Student: What is the target?

Tutor: It is DctD from Devosia, a C4-dicarboxylate transport transcriptional regulatory protein, possibly just one domain of it.

Student: Here are the starting sequences.

Target: MSAAPASVLIADDGVANRLSLRLELEDRGLVVTEVWDGASAQLALTARSYDAVISDMWMPGTDGHSLVRALQAQNPDILVLVVTGGGSGLADPEAIARKWHAERVYLKPFDLRTLVGDLVGLLEARRSGG

Binder, a 70-residue minibinder: MPPTEDDERILEKARRLLRELYDEFRDADLEMARRVLREYFARMGKPELGERFIPQLLREFEEYKRRKQQ

Co-folded model of the target and the binder:
Amino acid sequence: MSAAPASVLIADDGVANRLSLRLELEDRGLVVTEVWDGASAQLALTARSYDAVISDMWMPGTDGHSLVRALQAQNPDILVLVVTGGGSGLADPEAIARKWHAERVYLKPFDLRTLVGDLVGLLEARRSGG
Amino acid sequence: MPPTEDDERILEKARRLLRELYDEFRDADLEMARRVLREYFARMGKPELGERFIPQLLREFEEYKRRKQQ
């Protein structure tokens, strides 16, 4: 019997954010792939599919929305968590969730443990069925 | 005030974060490490813990780098 751990893609060009998310996710037994620009995103898309994506809205060489749409084409059931700095300072999380088909939207600064806990809970609920 | 048990767990994770930073970015310097730590502590909801302990964590980071370079 094998238990395949869930695979999570982190799309963020900030080194601190990517590393801290990876560390927290790996402590929870998740397999993590990181992308930080358009080239790394293309490599990740060709390498495998993913159970979840945590995407910043902006990266060099692509935007996060374009990446998320490509991931959804690969796996329509992918869990999408969006992280945003708000840009204009008036960002509407509900509008972002609708546009991105996101399960959660987090405004920076966000609590890392809340985001990771929410993701693990969503993954467990999906895998457990019910 | 002394660090709580939660604070100590966060401090230990900050140490792991810096080791991962060096293992992935061999040219990481003190300024990069400081920026990574400040963001980490802010996102853990503990910016004042960071202000207090970042100088010590950076000294430990430099020691880690020296050991790995030998």
């Amino acid at each position: 019997m094998s238990a395949a751990p869930a695979s999570v893609l982190i799309a963020d060009d900030g080194v601190a954010n990517r590393l801290s998310l990876r560390l927290e996710l790996e402590d929870r037994g998740l397999v993590v792939t990181e992308v930080w620009d358009g080239a790394s995103a293309q490599l990740a898309l060709t390498a495998r599919s993913y159970d979840a994506v945590i995407s910043d809205m902006w990266m060099p060489g692509t935007d996060g929305h374009s990446l998320v749409r490509a991931l959804q084409a690969q796996n329509p059931d992918i869990l999408v968590l969006v992280v945003t700095g708000g840009g204009s300072g008036l960002a509407d999380p509900e509008a972002i969730a609708r546009k991105w088909h996101a399960e959660r939207v987090y405004l920076k600064p966000f609590d890392l443990r809340t985001l990771v806990g929410d993701l693990v809970g969503l993954l467990e609920a999906r895998r457990s069925g019910g | 005030m002394p660090p709580t048990e939660d604070d100590e767990r966060i401090l230990e994770k900050a140490r792991r974060l810096l080791r991962e930073l060096y293992d992935e970015f061999r040219d990481a310097d003190l300024e990069m490490a400081r920026r990574v730590l400040r963001e980490y502590f802010a996102r853990m909801g503990k910016p004042e813990l960071g202000e207090r302990f970042i100088p010590q964590l950076l000294r430990e980071f430099e020691e880690y780098k020296r050991r790995k370079q030998q």

Where is the site?

Tutor: Mainly along the target helix bearing V15, A16, N17, L19, S20, L23, E24 and D27, and the nearby F110, L112 and R113. All structures and binding effects here are computed, not measured.

Student: The first mutant has E39→G in the binder's second helix. What happens?

Tutor: It is predicted to be tolerated, with no real change. E39 rests against target A16 and glycine loses that contact, so it seems dispensable. The parent sequence stays.

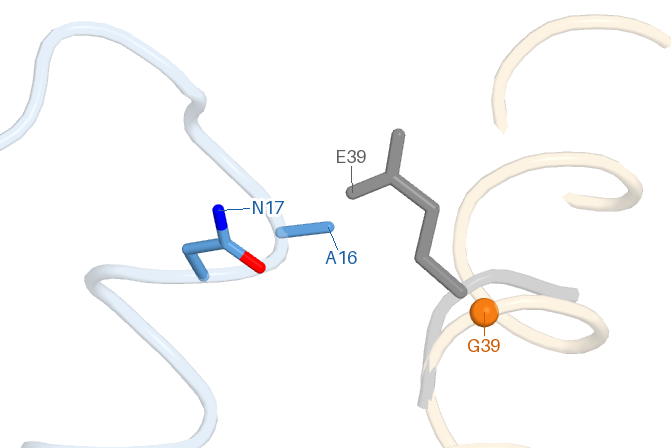
E39→G beside target A16 and N17; in close-ups, old side chains are gray, new ones orange and target residues blue. Throughout, dashed lines are the polar contacts of just the one model drawn; the text follows the consensus of the predictions, so the two can differ.

Student: What about I10→M, in the first helix?

Tutor: That is a predicted loss, so it is dropped. I10 only grazes target R113, and the mutant has no reliably modelled pose, leaving the cause unclear.

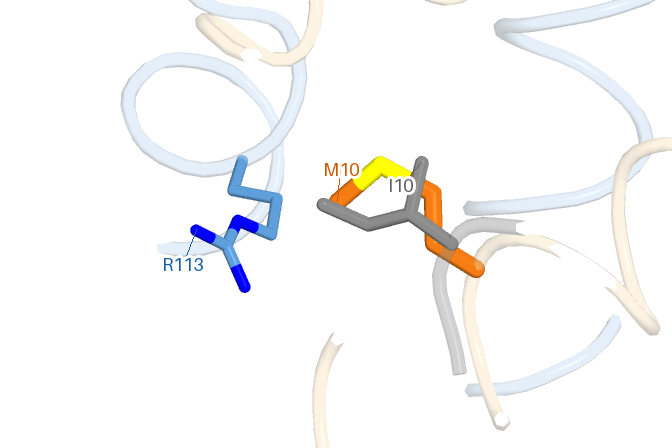
I10→M with target R113.

Student: And R16→L with E20→Q, in the same helix?

Tutor: The predicted effect is neutral, and neither is kept. The binder gives up two salt bridges, R16 to target D27 and E20 to target R22. Leucine just brushes target L23, and glutamine skims L19, L23 and E26. Those bridges may contribute little, or the mutations may offset each other.

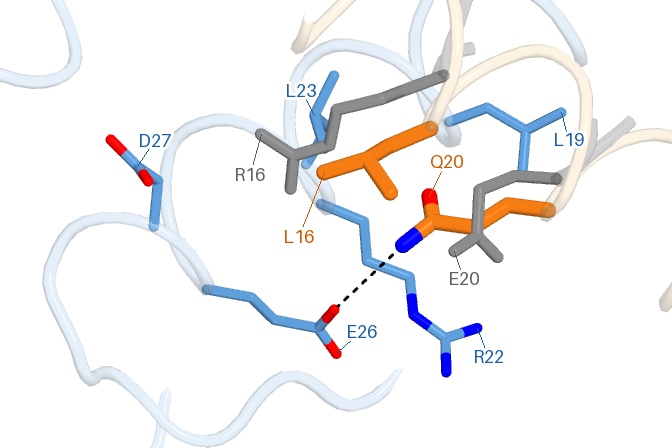
R16→L and E20→Q with target L19, R22, L23, E26 and D27.

Student: How does L21→M with E24→P fare?

Tutor: It comes out level in the prediction, so the parent sequence stands. Binder position 21 shifts from target L19 to V15 and A16. Proline removes a salt bridge to target R22, but also a negative charge near target E34, perhaps an even trade.

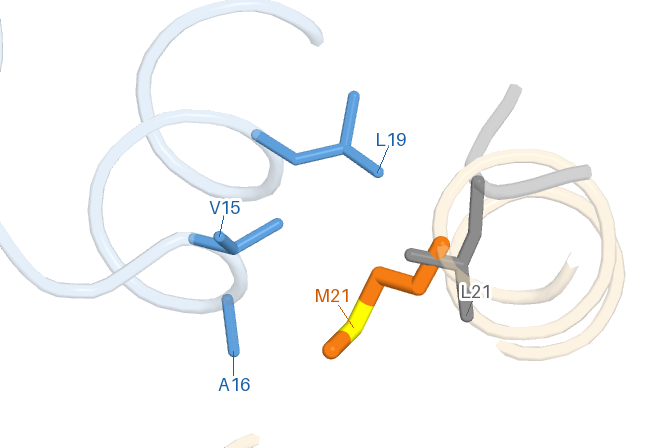
L21→M with target V15, A16 and L19.

Student: What does E20→S do alone?

Tutor: It gives a predicted gain and enters the parent sequence. Serine loses the salt bridge to target R22 and makes no lasting contact instead, so the contacts don't explain the gain.

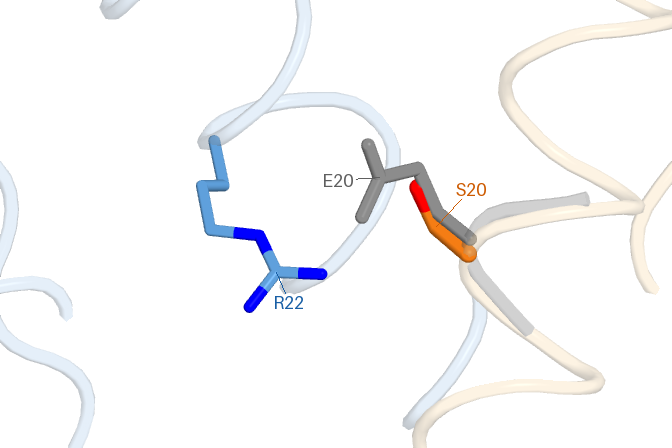
E20→S with target R22.

Student: Next is L21→V with K46→F.

Tutor: The calculation disfavors the pair, and it is discarded. The shorter valine hardly reaches target L19, while loop position 46 only grazes target R113 with either side chain. Binder D6 also loses its salt bridge to R113. Weaker packing could matter, but neither mutation is isolated.

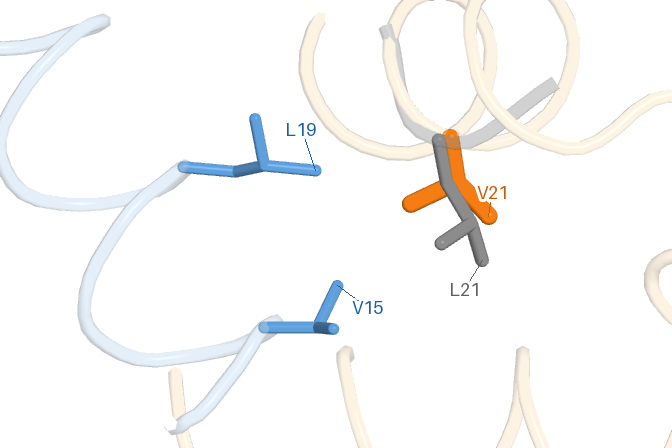
L21→V with target V15 and L19.

Student: What about R43→Q, in the second helix?

Tutor: That brings a large predicted gain and is carried forward. Arginine packs against target N17 and F110, hydrogen-bonds to N17, and makes a backbone-to-backbone hydrogen bond with L112. Glutamine keeps both bonds and the F110 contact, and adds a hydrogen bond to target S20. Its shorter, neutral amide can both donate and accept, which probably suits these two polar neighbors.

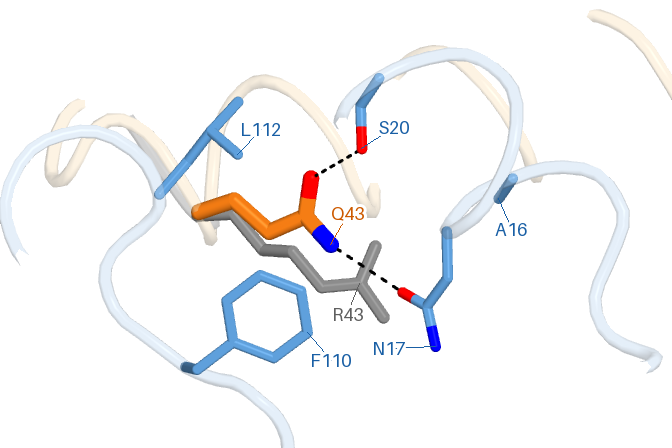
R43→Q with target A16, N17, S20, F110 and L112.

Student: And D6→Q with K13→L?

Tutor: The predicted effect is strongly negative, so both are rejected. D6 pairs with target R113, and K13 with target E24 and D27. Neither uncharged replacement holds a contact, and the binder adopts another pose. These charges may help align the first helix, though their shares can't be separated.

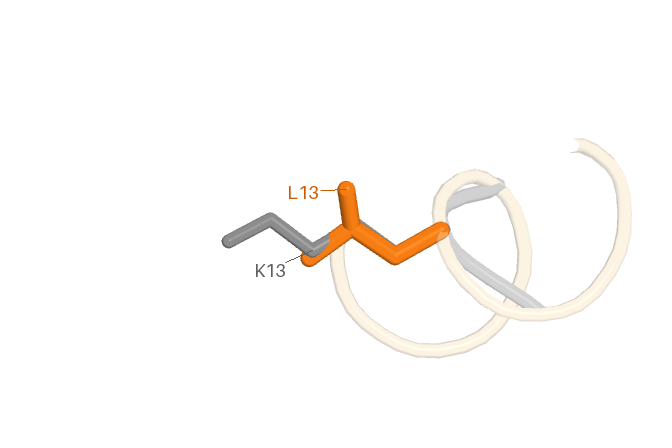
K13→L, with the old binder laid onto the new pose and no target residue close enough to draw.

Student: What happens with R35→E?

Tutor: The prediction is essentially unchanged, as is the parent sequence. Neither side chain at this second-helix position steadily touches the target. Binder Y40 loses a hydrogen bond to target E24, at no apparent cost.

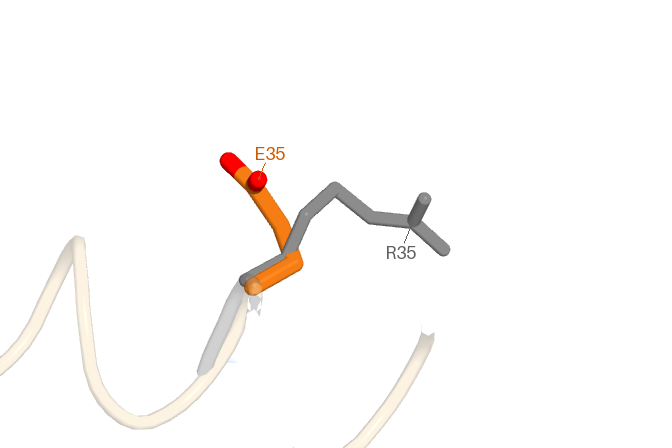
R35→E, with no target residue close enough to draw.

Student: How about L17→N with Q43→Y?

Tutor: This mutant comes out far behind in the prediction and is dropped. The pose changes: binder position 17 moves from target L19 to A16, and tyrosine keeps none of glutamine's contacts. A bulky ring may not fit by target N17 and S20, and asparagine is a poor match for leucine's greasy partner, so either could be responsible.

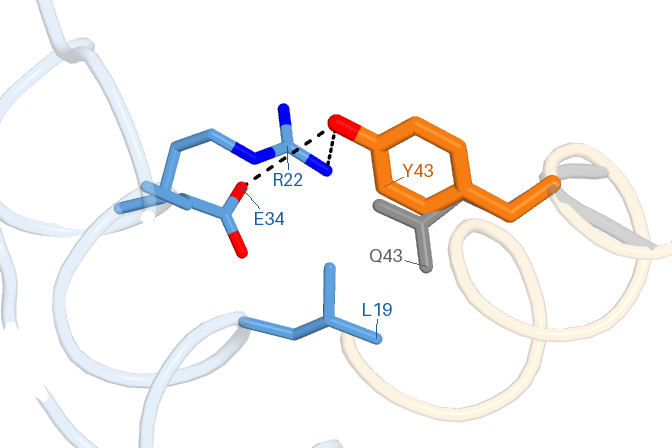
Q43→Y with target L19, R22 and E34, the old binder laid onto the new pose.

Student: And R16→Y with L17→F?

Tutor: They are predicted to be very damaging, and neither stays. Tyrosine loses arginine's contacts with target L23 and D27, while phenylalanine lands on V15 and A16 instead of L19 in an altered pose. Two adjacent rings may be too bulky for the original arrangement.

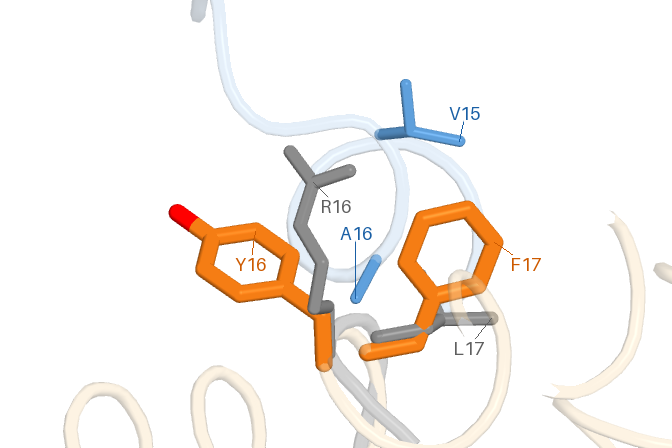
R16→Y and L17→F with target V15 and A16, the old binder laid onto the new pose.

Student: What about R35→E together with E39→T?

Tutor: The pair is predicted to be advantageous, and both join the parent sequence. E35 lightly touches target A16, threonine packs against A16 as glutamate did, and binder Y40 stops packing on target S20. Since R35→E alone was neutral, the gain may come from threonine or from the combination. A compact side chain could suit the small alanine, though the contacts hardly differ.

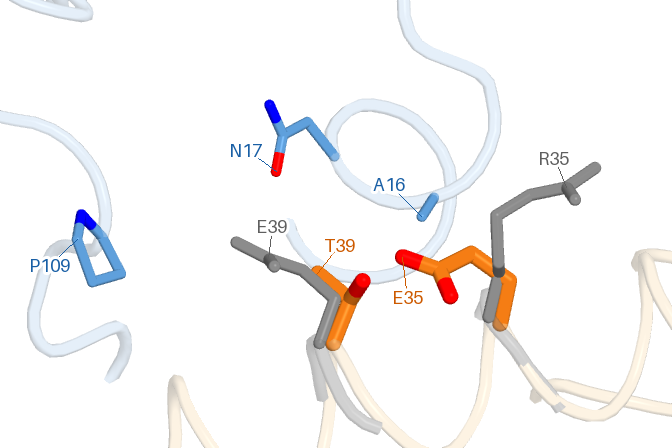
R35→E and E39→T with target A16, N17 and P109.

Student: What does E31→A do?

Tutor: The calculation shows no clear preference, so E31 remains. Neither side chain at this second-helix position engages the target.

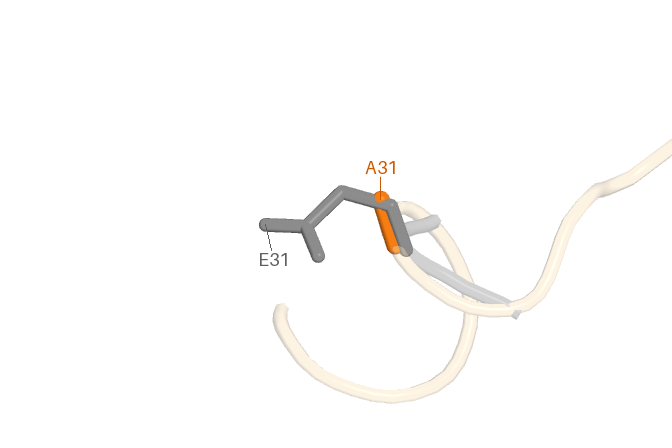
E31→A, with no target residue close enough to draw.

Student: And I10→L with L17→I?

Tutor: That mutant falls behind in the prediction and is set aside. Binder I17 keeps target L19 and L23 and adds S20, and the second helix gains some packing too. But position 10 loses its light touch on target R113, and D6 loses its salt bridge there. Losing hold of R113 may outweigh the extra packing.

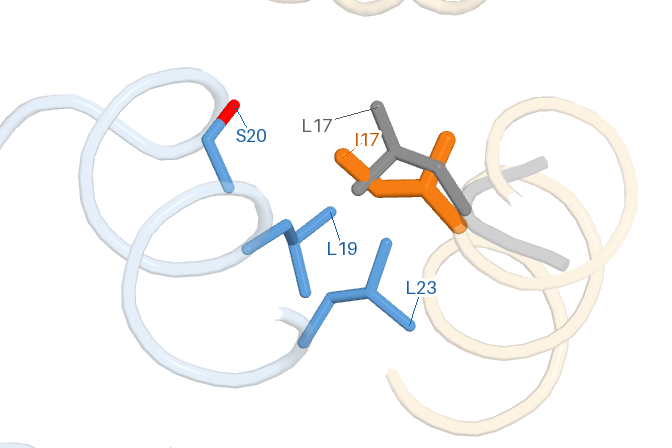
L17→I with target L19, S20 and L23.

Student: What about E48→A, in the third helix?

Tutor: Its predicted effect is negligible, and it isn't adopted. The position has no steady target contact before or after.

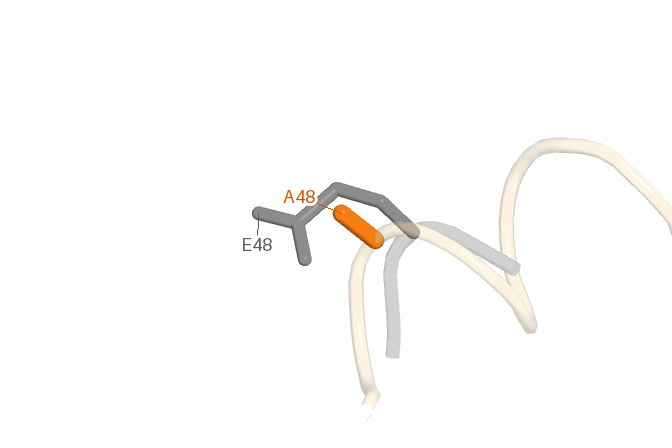
E48→A, with no target residue close enough to draw.

Student: And K13→N?

Tutor: It is predicted to be tolerated, without gain, so K13 stays. Asparagine trades the salt bridges to target E24 and D27 for packing on L23, and binder M32 loses touch with target V15. Those bridges therefore look replaceable, and losing them is unlikely to explain the D6→Q, K13→L result by itself.

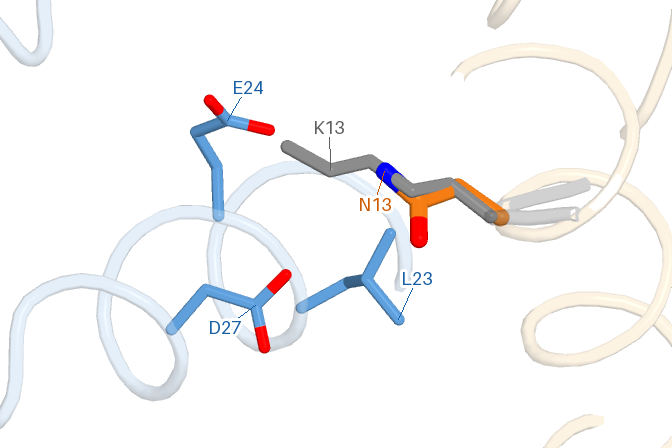
K13→N with target L23, E24 and D27.

Student: Which design is best overall?

Tutor: The one with E20→S, R35→E, E39→T and R43→Q. It comes out far ahead of the start in the prediction, with a confidently modelled interface.

Its sequence is: MPPTEDDERILEKARRLLRSLYDEFRDADLEMAREVLRTYFAQMGKPELGERFIPQLLREFEEYKRRKQQ

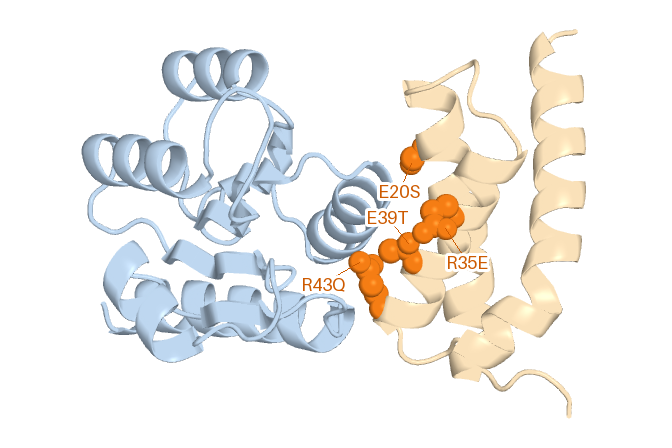
The final complex, target pale blue and binder pale orange, with side chains that differ from the start as orange spheres.

Student: So what does this target want from a binder?

Tutor: The predictions favor glutamine at binder position 43, hydrogen-bonding to target N17 and S20 and packing on F110, with its backbone bonded to L112. Around it lies mostly hydrophobic packing: binder L17 and L21 on target L19, F25 and M32 on V15, V36 and T39 on A16, and Y40 and M44 on L112. Of these, 25, 32, 36, 40 and 44 were never varied.

The calculations also favor serine over glutamate at binder position 20, and E35 together with T39. An acid at position 6 facing target R113 looks worth keeping, since every mutant seen to lose that bridge falls behind, though always alongside other changes. Binder K13 and R16 complement target E24 and D27 but appear more negotiable.

Mutants that replace binder I10 or L17, shorten L21, or put aromatic rings at 16, 17 or 43 are disfavored. Apart from I10→M, all of that evidence comes from paired mutations.